Our target is an ATPase AAA-type core domain-containing protein, with this sequence: MIRQLPLDLERPDRFSRDSFATNAALQDVLDVLLNPQDWISPHLILHGPAGTGKTHLAHVFAAETGARLLAPDDTRQLDLATLGGSYVVDDAEIASEEALFHLSNHVQKTGQQLVLTTKKQPIVWQTALPDLTSRLRAMRLIVLPEPDEELLAAVLKRLFAQRFIQPSDDTLAYLSARIERSVPSAQKIVTELEHHANGRAFNKTLIRDFLEQSETLFDDDDL

We start from this 63-residue minibinder: SKSPTMKVPVGGMKIPIELNTKDKKIIEKQLETLWDLFEKYVDDDDFVAFAAKLIIILKERLK

Modelled complex:
Amino acid sequence: MIRQLPLDLERPDRFSRDSFATNAALQDVLDVLLNPQDWISPHLILHGPAGTGKTHLAHVFAAETGARLLAPDDTRQLDLATLGGSYVVDDAEIASEEALFHLSNHVQKTGQQLVLTTKKQPIVWQTALPDLTSRLRAMRLIVLPEPDEELLAAVLKRLFAQRFIQPSDDTLAYLSARIERSVPSAQKIVTELEHHANGRAFNKTLIRDFLEQSETLFDDDDL
Amino acid sequence: SKSPTMKVPVGGMKIPIELNTKDKKIIEKQLETLWDLFEKYVDDDDFVAFAAKLIIILKERLK
């Protein structure tokens, strides 16, 4: 939940489903990550499904601040007596709980920053340390938005172009509205559609046949 | 600084992107770079998602 209260109030939502809001949300997330001196709390959680860019955003933060990037296994080997500087922990839901607790205390004590990336919100983690559970629930949580239909269509167009396929803009819009709204799903769908087409033209009829045969249909309830 | 240059880590490099520039020539060059990286690292799902979002933002600023 990133919010510049006056900005949200001054710009009523007149945009298509998530298209412009998604772009503004990324800019807002980058503004937060690139300005850690403005943080009220030294802790930040970036939450989103696989393929939402959360790891790359954490890497941008580390590159800008000098924060040490830790994979979950690195947290199990961390020397907790010699913590220094800022940290990023990727996939924090499977990291060492003891390390997370000590890292959170270290950055609080020293005026440094801790960024965690997660696929699951902390409320659903199975944590054994009650003090950590309370700490995680108090951390600022930024939920990374799914791609909007415009972004997904642009990604699809590029992925098809790599395979020398140029569906019409209407066909791309048709597909982007009917698949799971993630970049990994777009990559998978392009590969599967190429095999399904078997040389046929990429049009709405082909895509409709594919989606019906897959028995997995995306609709508004799945978004 | 007033217009910070963001470092995008990909392929062992740190690629500078001027996030808030208004210079259209710089924006256009950055878009070309981002599309080249998108194609080169197409199998890195997390990077591709990040790059696509950034490309859209920069394209809107050229309009």

Every structure and binding outcome here is a computed prediction, and nothing has been measured.

Round one makes two mutations, K14E and I56L, and the model expects improved binding, so this design becomes the template, the running best we build on. On the binder's second strand, Lys14 rests against target Ala63, which Glu14 only grazes, while binder Lys7 now settles against that alanine. In the second helix, Leu56 meets target Leu151, as isoleucine did. Leucine's shape may fit better there, but we can't divide the credit.

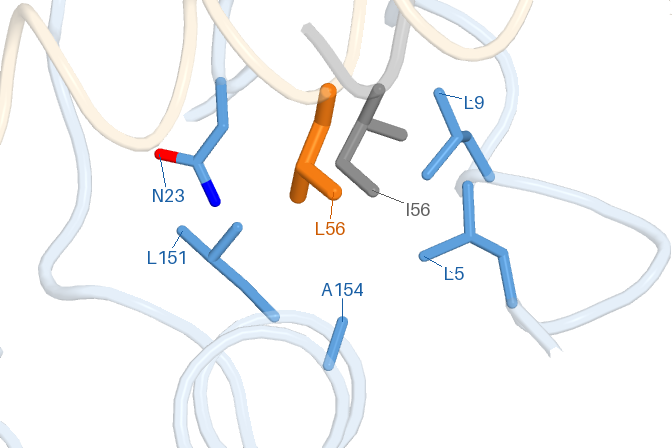
Here is I56L, with the old side chain gray, the new one orange, and target residues, including Asn23, Leu151 and Ala154, blue. Throughout, dashed lines are the polar contacts of just the one model drawn; the text counts only contacts that most of the models share.

Round two pairs K7F with L56I, and compared with the template, predicted affinity falls sharply. Binder Lys7, on the first strand, lies against target Ala63 and has a backbone hydrogen bond with Glu64. Phenylalanine loses that bond and merely brushes target Val60 and Ala63. The restored Ile56 touches target Asn23 and Leu151. The loosened strand is a plausible cause, though either mutation could contribute.

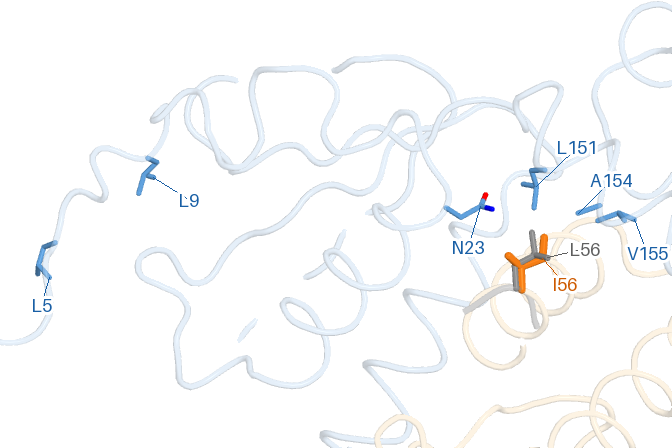
L56I is shown with target Asn23, Leu151, Ala154 and Val155.

The bottom line on round three, K7R, is poorer predicted binding. Arginine keeps the lysine's contacts with target Ala63 and Glu64, and even adds a hydrogen bond to the Ala63 backbone and a salt bridge to Glu64. These contacts don't explain the loss, and they remind us that extra interactions need not improve a design.

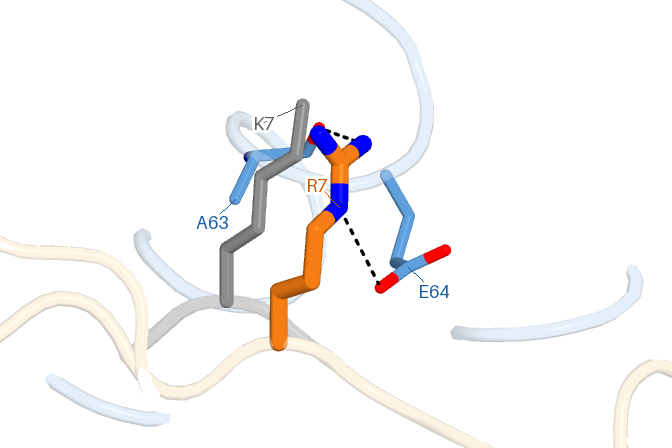
K7R appears beside target Ala63 and Glu64.

Given F38L in round four, the model expects diminished binding. Phe38, in the binder's first helix, leans on target Val183, whereas leucine finds no lasting contact. Both are hydrophobic, so what seems to matter is the longer reach of the aromatic ring.

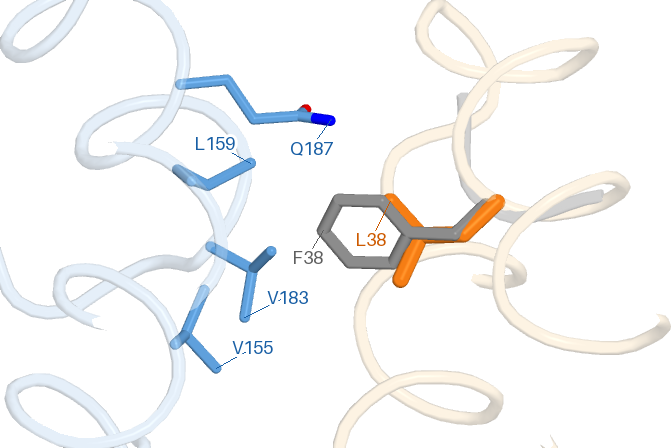
This is F38L among target Val155, Leu159, Val183 and Gln187.

In round five, the binder carrying F50I and E60A shows a large loss of predicted affinity. In the template's second helix, Phe50 lies across target His56, Leu57 and Val60, while Glu60 has no consistent partner. The model can't place this variant reliably, so we have no new contacts to read. A smaller, branched side chain may cover the ring's patch poorly, but we can't rule out E60A.

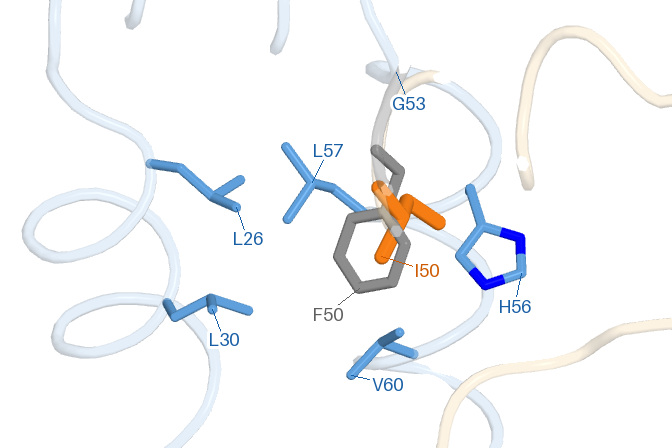
F50I is overlaid on the template's pose, near target His56, Leu57 and Val60.

For round six, A49F, the verdict is far poorer predicted binding. Binder Ala49 tucks against Thr52 in a target loop. Phenylalanine also reaches target Gly51, Pro147, Leu151 and Val183, but look at the cost. Binder Asp46 loses its hydrogen bond to the backbone of target Lys54 and its contact with Thr55, and binder Lys7 loses its bond to target Glu64. The ring probably wedges the binder out of position.

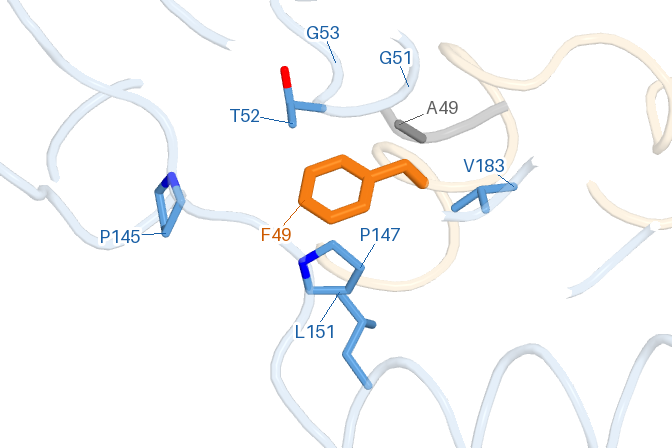
A49F sits among target Gly51, Thr52, Pro147, Leu151 and Val183.

Round seven brings F50H and L56F, and the model expects much weaker binding. The template has Phe50 on target His56, Leu57 and Val60, and Leu56 on target Leu151, but the variant has no trustworthy placement. Histidine may be too polar for the first patch, or phenylalanine too bulky for the second.

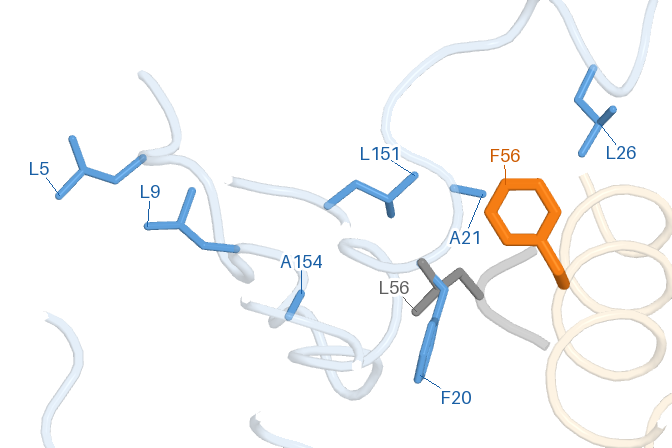
Here we see L56F with target Leu26, Leu151 and Ala154.

Round eight combines E14R and F47L, and against the template, computed affinity drops steeply. Binder Glu14 only skims target Ala63, while binder Phe47 presses against target His56. An aromatic ring suits a histidine neighbour, and leucine may be a poor substitute. With both changed and no dependable model of the complex, that remains a guess.

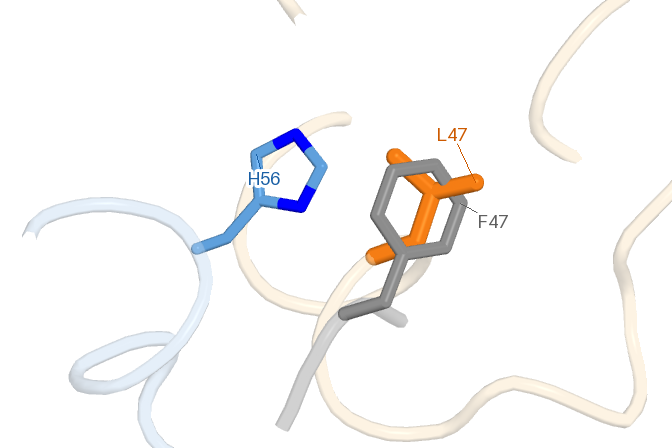
F47L is drawn next to target His56.

Round nine, D46H, comes down to much poorer predicted binding. Binder Asp46, early in the second helix, hydrogen-bonds to the backbone of target Gly53, Lys54, Thr55 and His56, where a loop turns into a helix. Backbone NH groups at the start of a helix make a natural nest for a carboxylate. Histidine is larger and lacks the negative charge, which is probably why the model finds no convincing way to seat the variant.

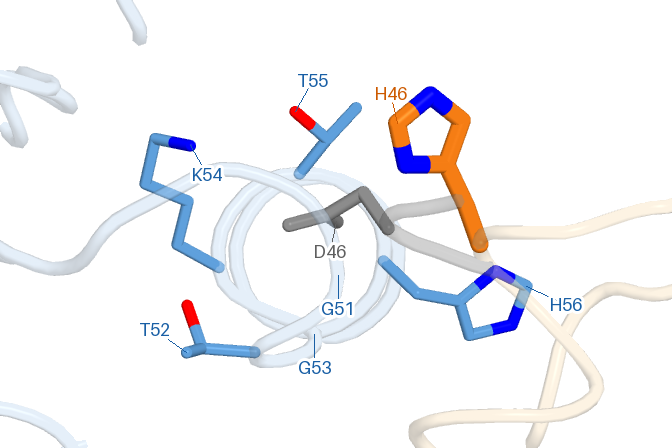
D46H is shown with the target stretch from Gly51 to His56.

Given V8S in round ten, we get greatly diminished binding in the model. Binder Val8 hardly reaches target Val60, yet with serine the whole placement becomes uncertain. Direct contact explains little here. Valine favors strands and is hydrophobic, so it may be supporting the binder's own fold.

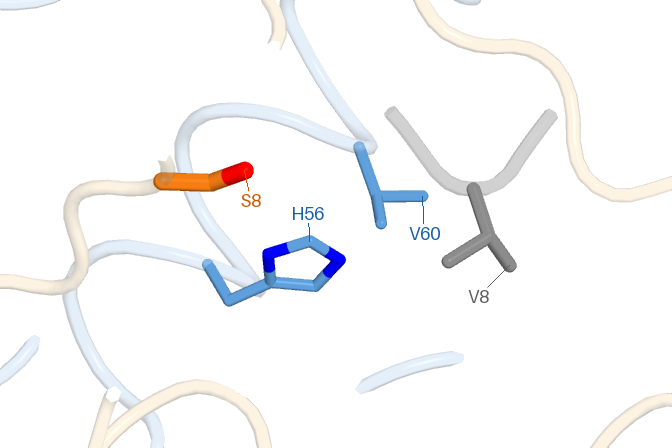
V8S is laid onto the template's pose beside target His56 and Val60.

In round eleven, the binder carrying K7F and W35E shows essentially no change in predicted affinity, and the template stays. Phe7 again gives up the backbone bond to target Glu64. In the first helix, Trp35 lies against target Arg158, and glutamate keeps that contact and adds a salt bridge. Binder Phe38 and Val42 also pick up target Leu159, and Val42 meets target Gln162. Gains along this helix may offset a loss on the strand, though neither mutation is tested alone.

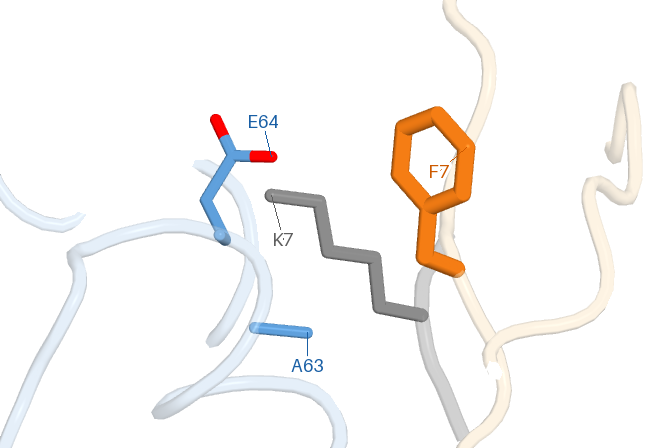
This view shows K7F with target Ala63 and Glu64.

The bottom line on round twelve, A52R with L56R, is far weaker predicted binding. Binder Ala52 sits just within reach of target Leu151 and Val155, and binder Leu56 rests on that same leucine. The variant can't be positioned with confidence. Long, charged side chains probably crowd this hydrophobic surface, though we can't say which matters more.

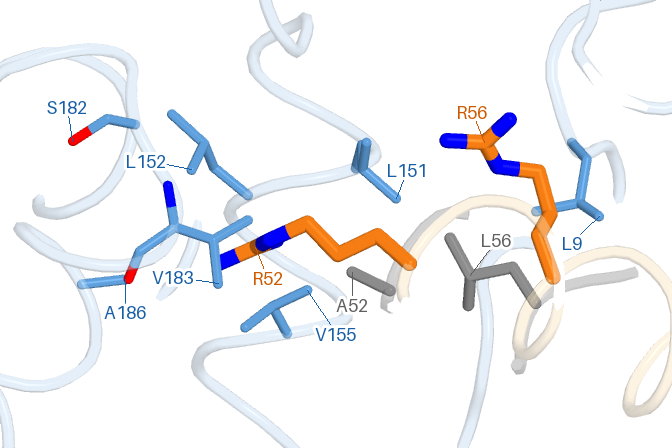
A52R and L56R are overlaid on the template's pose, with target Leu151, Val155 and Val183.

With E60G in round thirteen, the model expects severely reduced binding. Binder Glu60 has no stable contact with the target, yet the glycine variant yields no reliable complex, so contacts don't explain this. Glycine tends to destabilize helices and may fray the end of the second one.

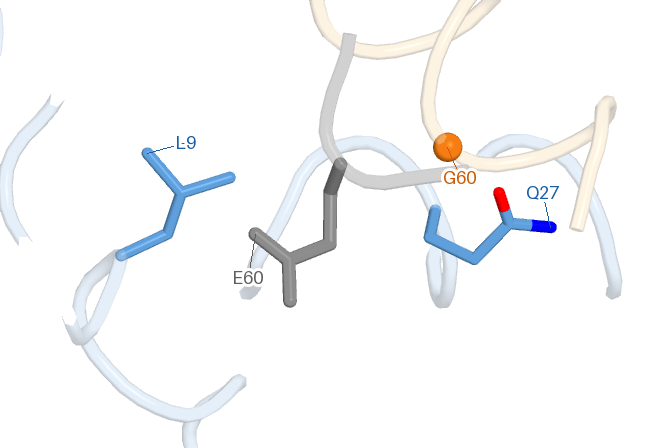
E60G is placed on the template's pose, with target Leu9 and Gln27.

Round fourteen introduces N20D and L56D, and relative to the template, the binder loses predicted affinity. In a binder loop, Asn20 and Asp20 both just graze target Gln27. Asp56 largely lets go of target Leu151, as we might expect of a short, charged group facing a hydrophobic one. That is the likelier cause, and new contacts from binder Glu39 and Val42 to target Gln162 don't appear to compensate.

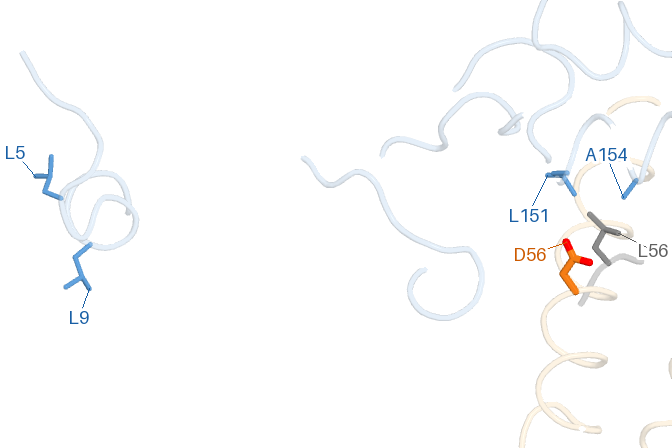
L56D appears with target Leu5, Leu9, Leu151 and Ala154.

For round fifteen, E39D, the verdict is improved predicted binding, and this becomes the template. Glu39, in the first helix, simply rests against target Gln162. Aspartate keeps that contact, adds a hydrogen bond to it, and forms a salt bridge with target Arg158. Binder Asp45 also gains a hydrogen bond to target Gln187. The charge is unchanged, so the shorter side chain probably holds it in a better place.

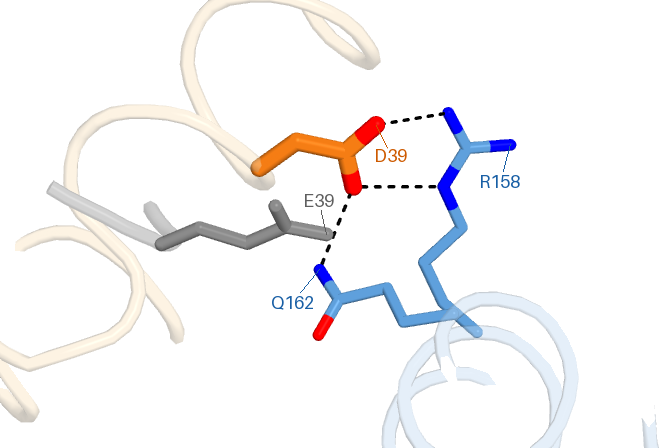
Here is E39D with target Arg158 and Gln162.

Given F47Y and A49M in round sixteen, the model expects far weaker binding. In the template, Phe47 meets target His56, and Ala49 fits against target Thr52 and Val183. The variant has no credible bound arrangement. Crowding by methionine would agree with what we saw for A49F, although tyrosine's added hydroxyl may also contribute.

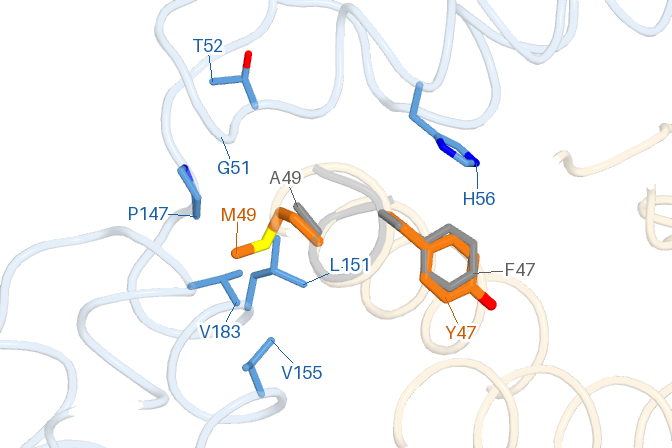
F47Y and A49M are shown with target Thr52, His56, Leu151 and Val183.

In round seventeen, the binder carrying D44E and L56A falls far below the template in predicted affinity. Asp44, in the loop between the binder's helices, lightly touches target His56, while binder Leu56 covers target Glu150 and Leu151. Where the variant sits is uncertain. Alanine would give up hydrophobic contact, but the design with Asp56 suffered less, so D44E may share the blame.

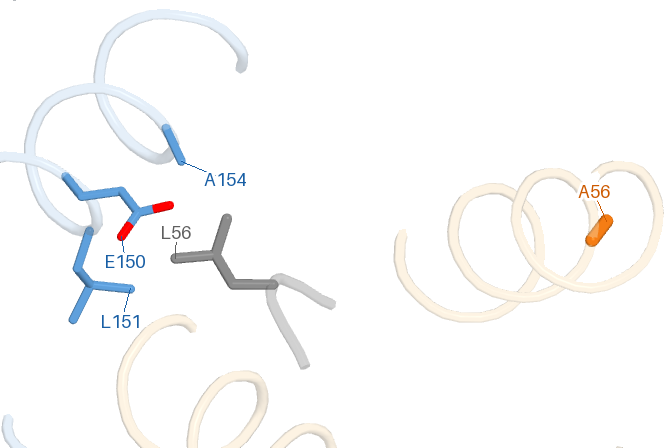
L56A is laid onto the template's pose near target Glu150, Leu151 and Ala154.

Round eighteen, P4K with I57F, comes down to better predicted binding, and both mutations are kept. Binder Pro4 has no regular partner, whereas Lys4 reaches target Leu34, presumably with its hydrocarbon stem. Phe57 meets target Leu26 and Gln27, as isoleucine did, but offers a broader face. Binder Ala52 gains contact with target Leu151, while binder Leu19 and Lys53 lose target Gln27 and Leu26, respectively. Either mutation could account for the gain.

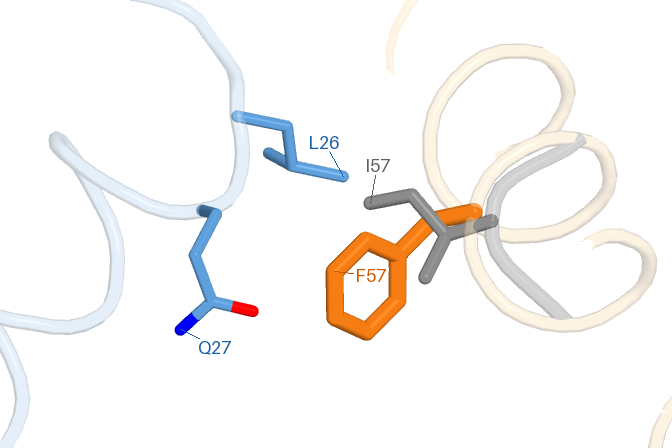
I57F is drawn beside target Leu26 and Gln27.

That design is the best of the series, carrying P4K, K14E, E39D, I56L and I57F, and it is predicted to bind far better than the start. Its sequence is: SKSKTMKVPVGGMEIPIELNTKDKKIIEKQLETLWDLFDKYVDDDDFVAFAAKLILFLKERLK

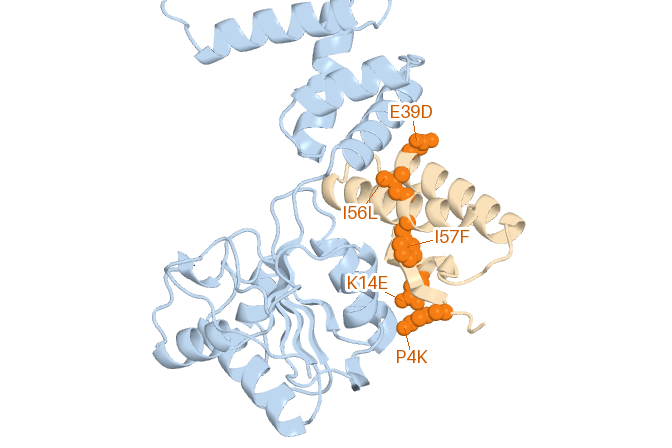
The whole final complex has the target in pale blue, the binder in pale orange, and the side chains that differ from the start as orange spheres.

So what does this target want from a binder? The predictions favor an aspartate at binder position 46, nested against the target backbone from Gly53 to His56, and a small residue at 49, where alanine fits against target Thr52. In the first helix, they favor an aromatic ring at 38, which ends up against target Val155, Arg158 and Leu159, and a short acid at 39 to engage target Arg158 and Gln162.

Around these, the best model has binder Phe47 and Phe50 on the surface around target His56, binder Ala52 and Leu56 on target Leu151, binder Phe57 on target Leu26, and binder Lys4 on target Leu34. That suggests mostly hydrophobic packing, though the evidence at these positions comes only from paired mutations. On the binder's first strand, the predictions prefer lysine to arginine at 7, and valine to serine at 8.

They argue against bulk at binder position 49, histidine at 46 and leucine at 38, and more tentatively against charges facing target Leu151. They also call for care with residues that make little or no contact, because serine at 8 and glycine at 60 each bring a large loss in predicted binding.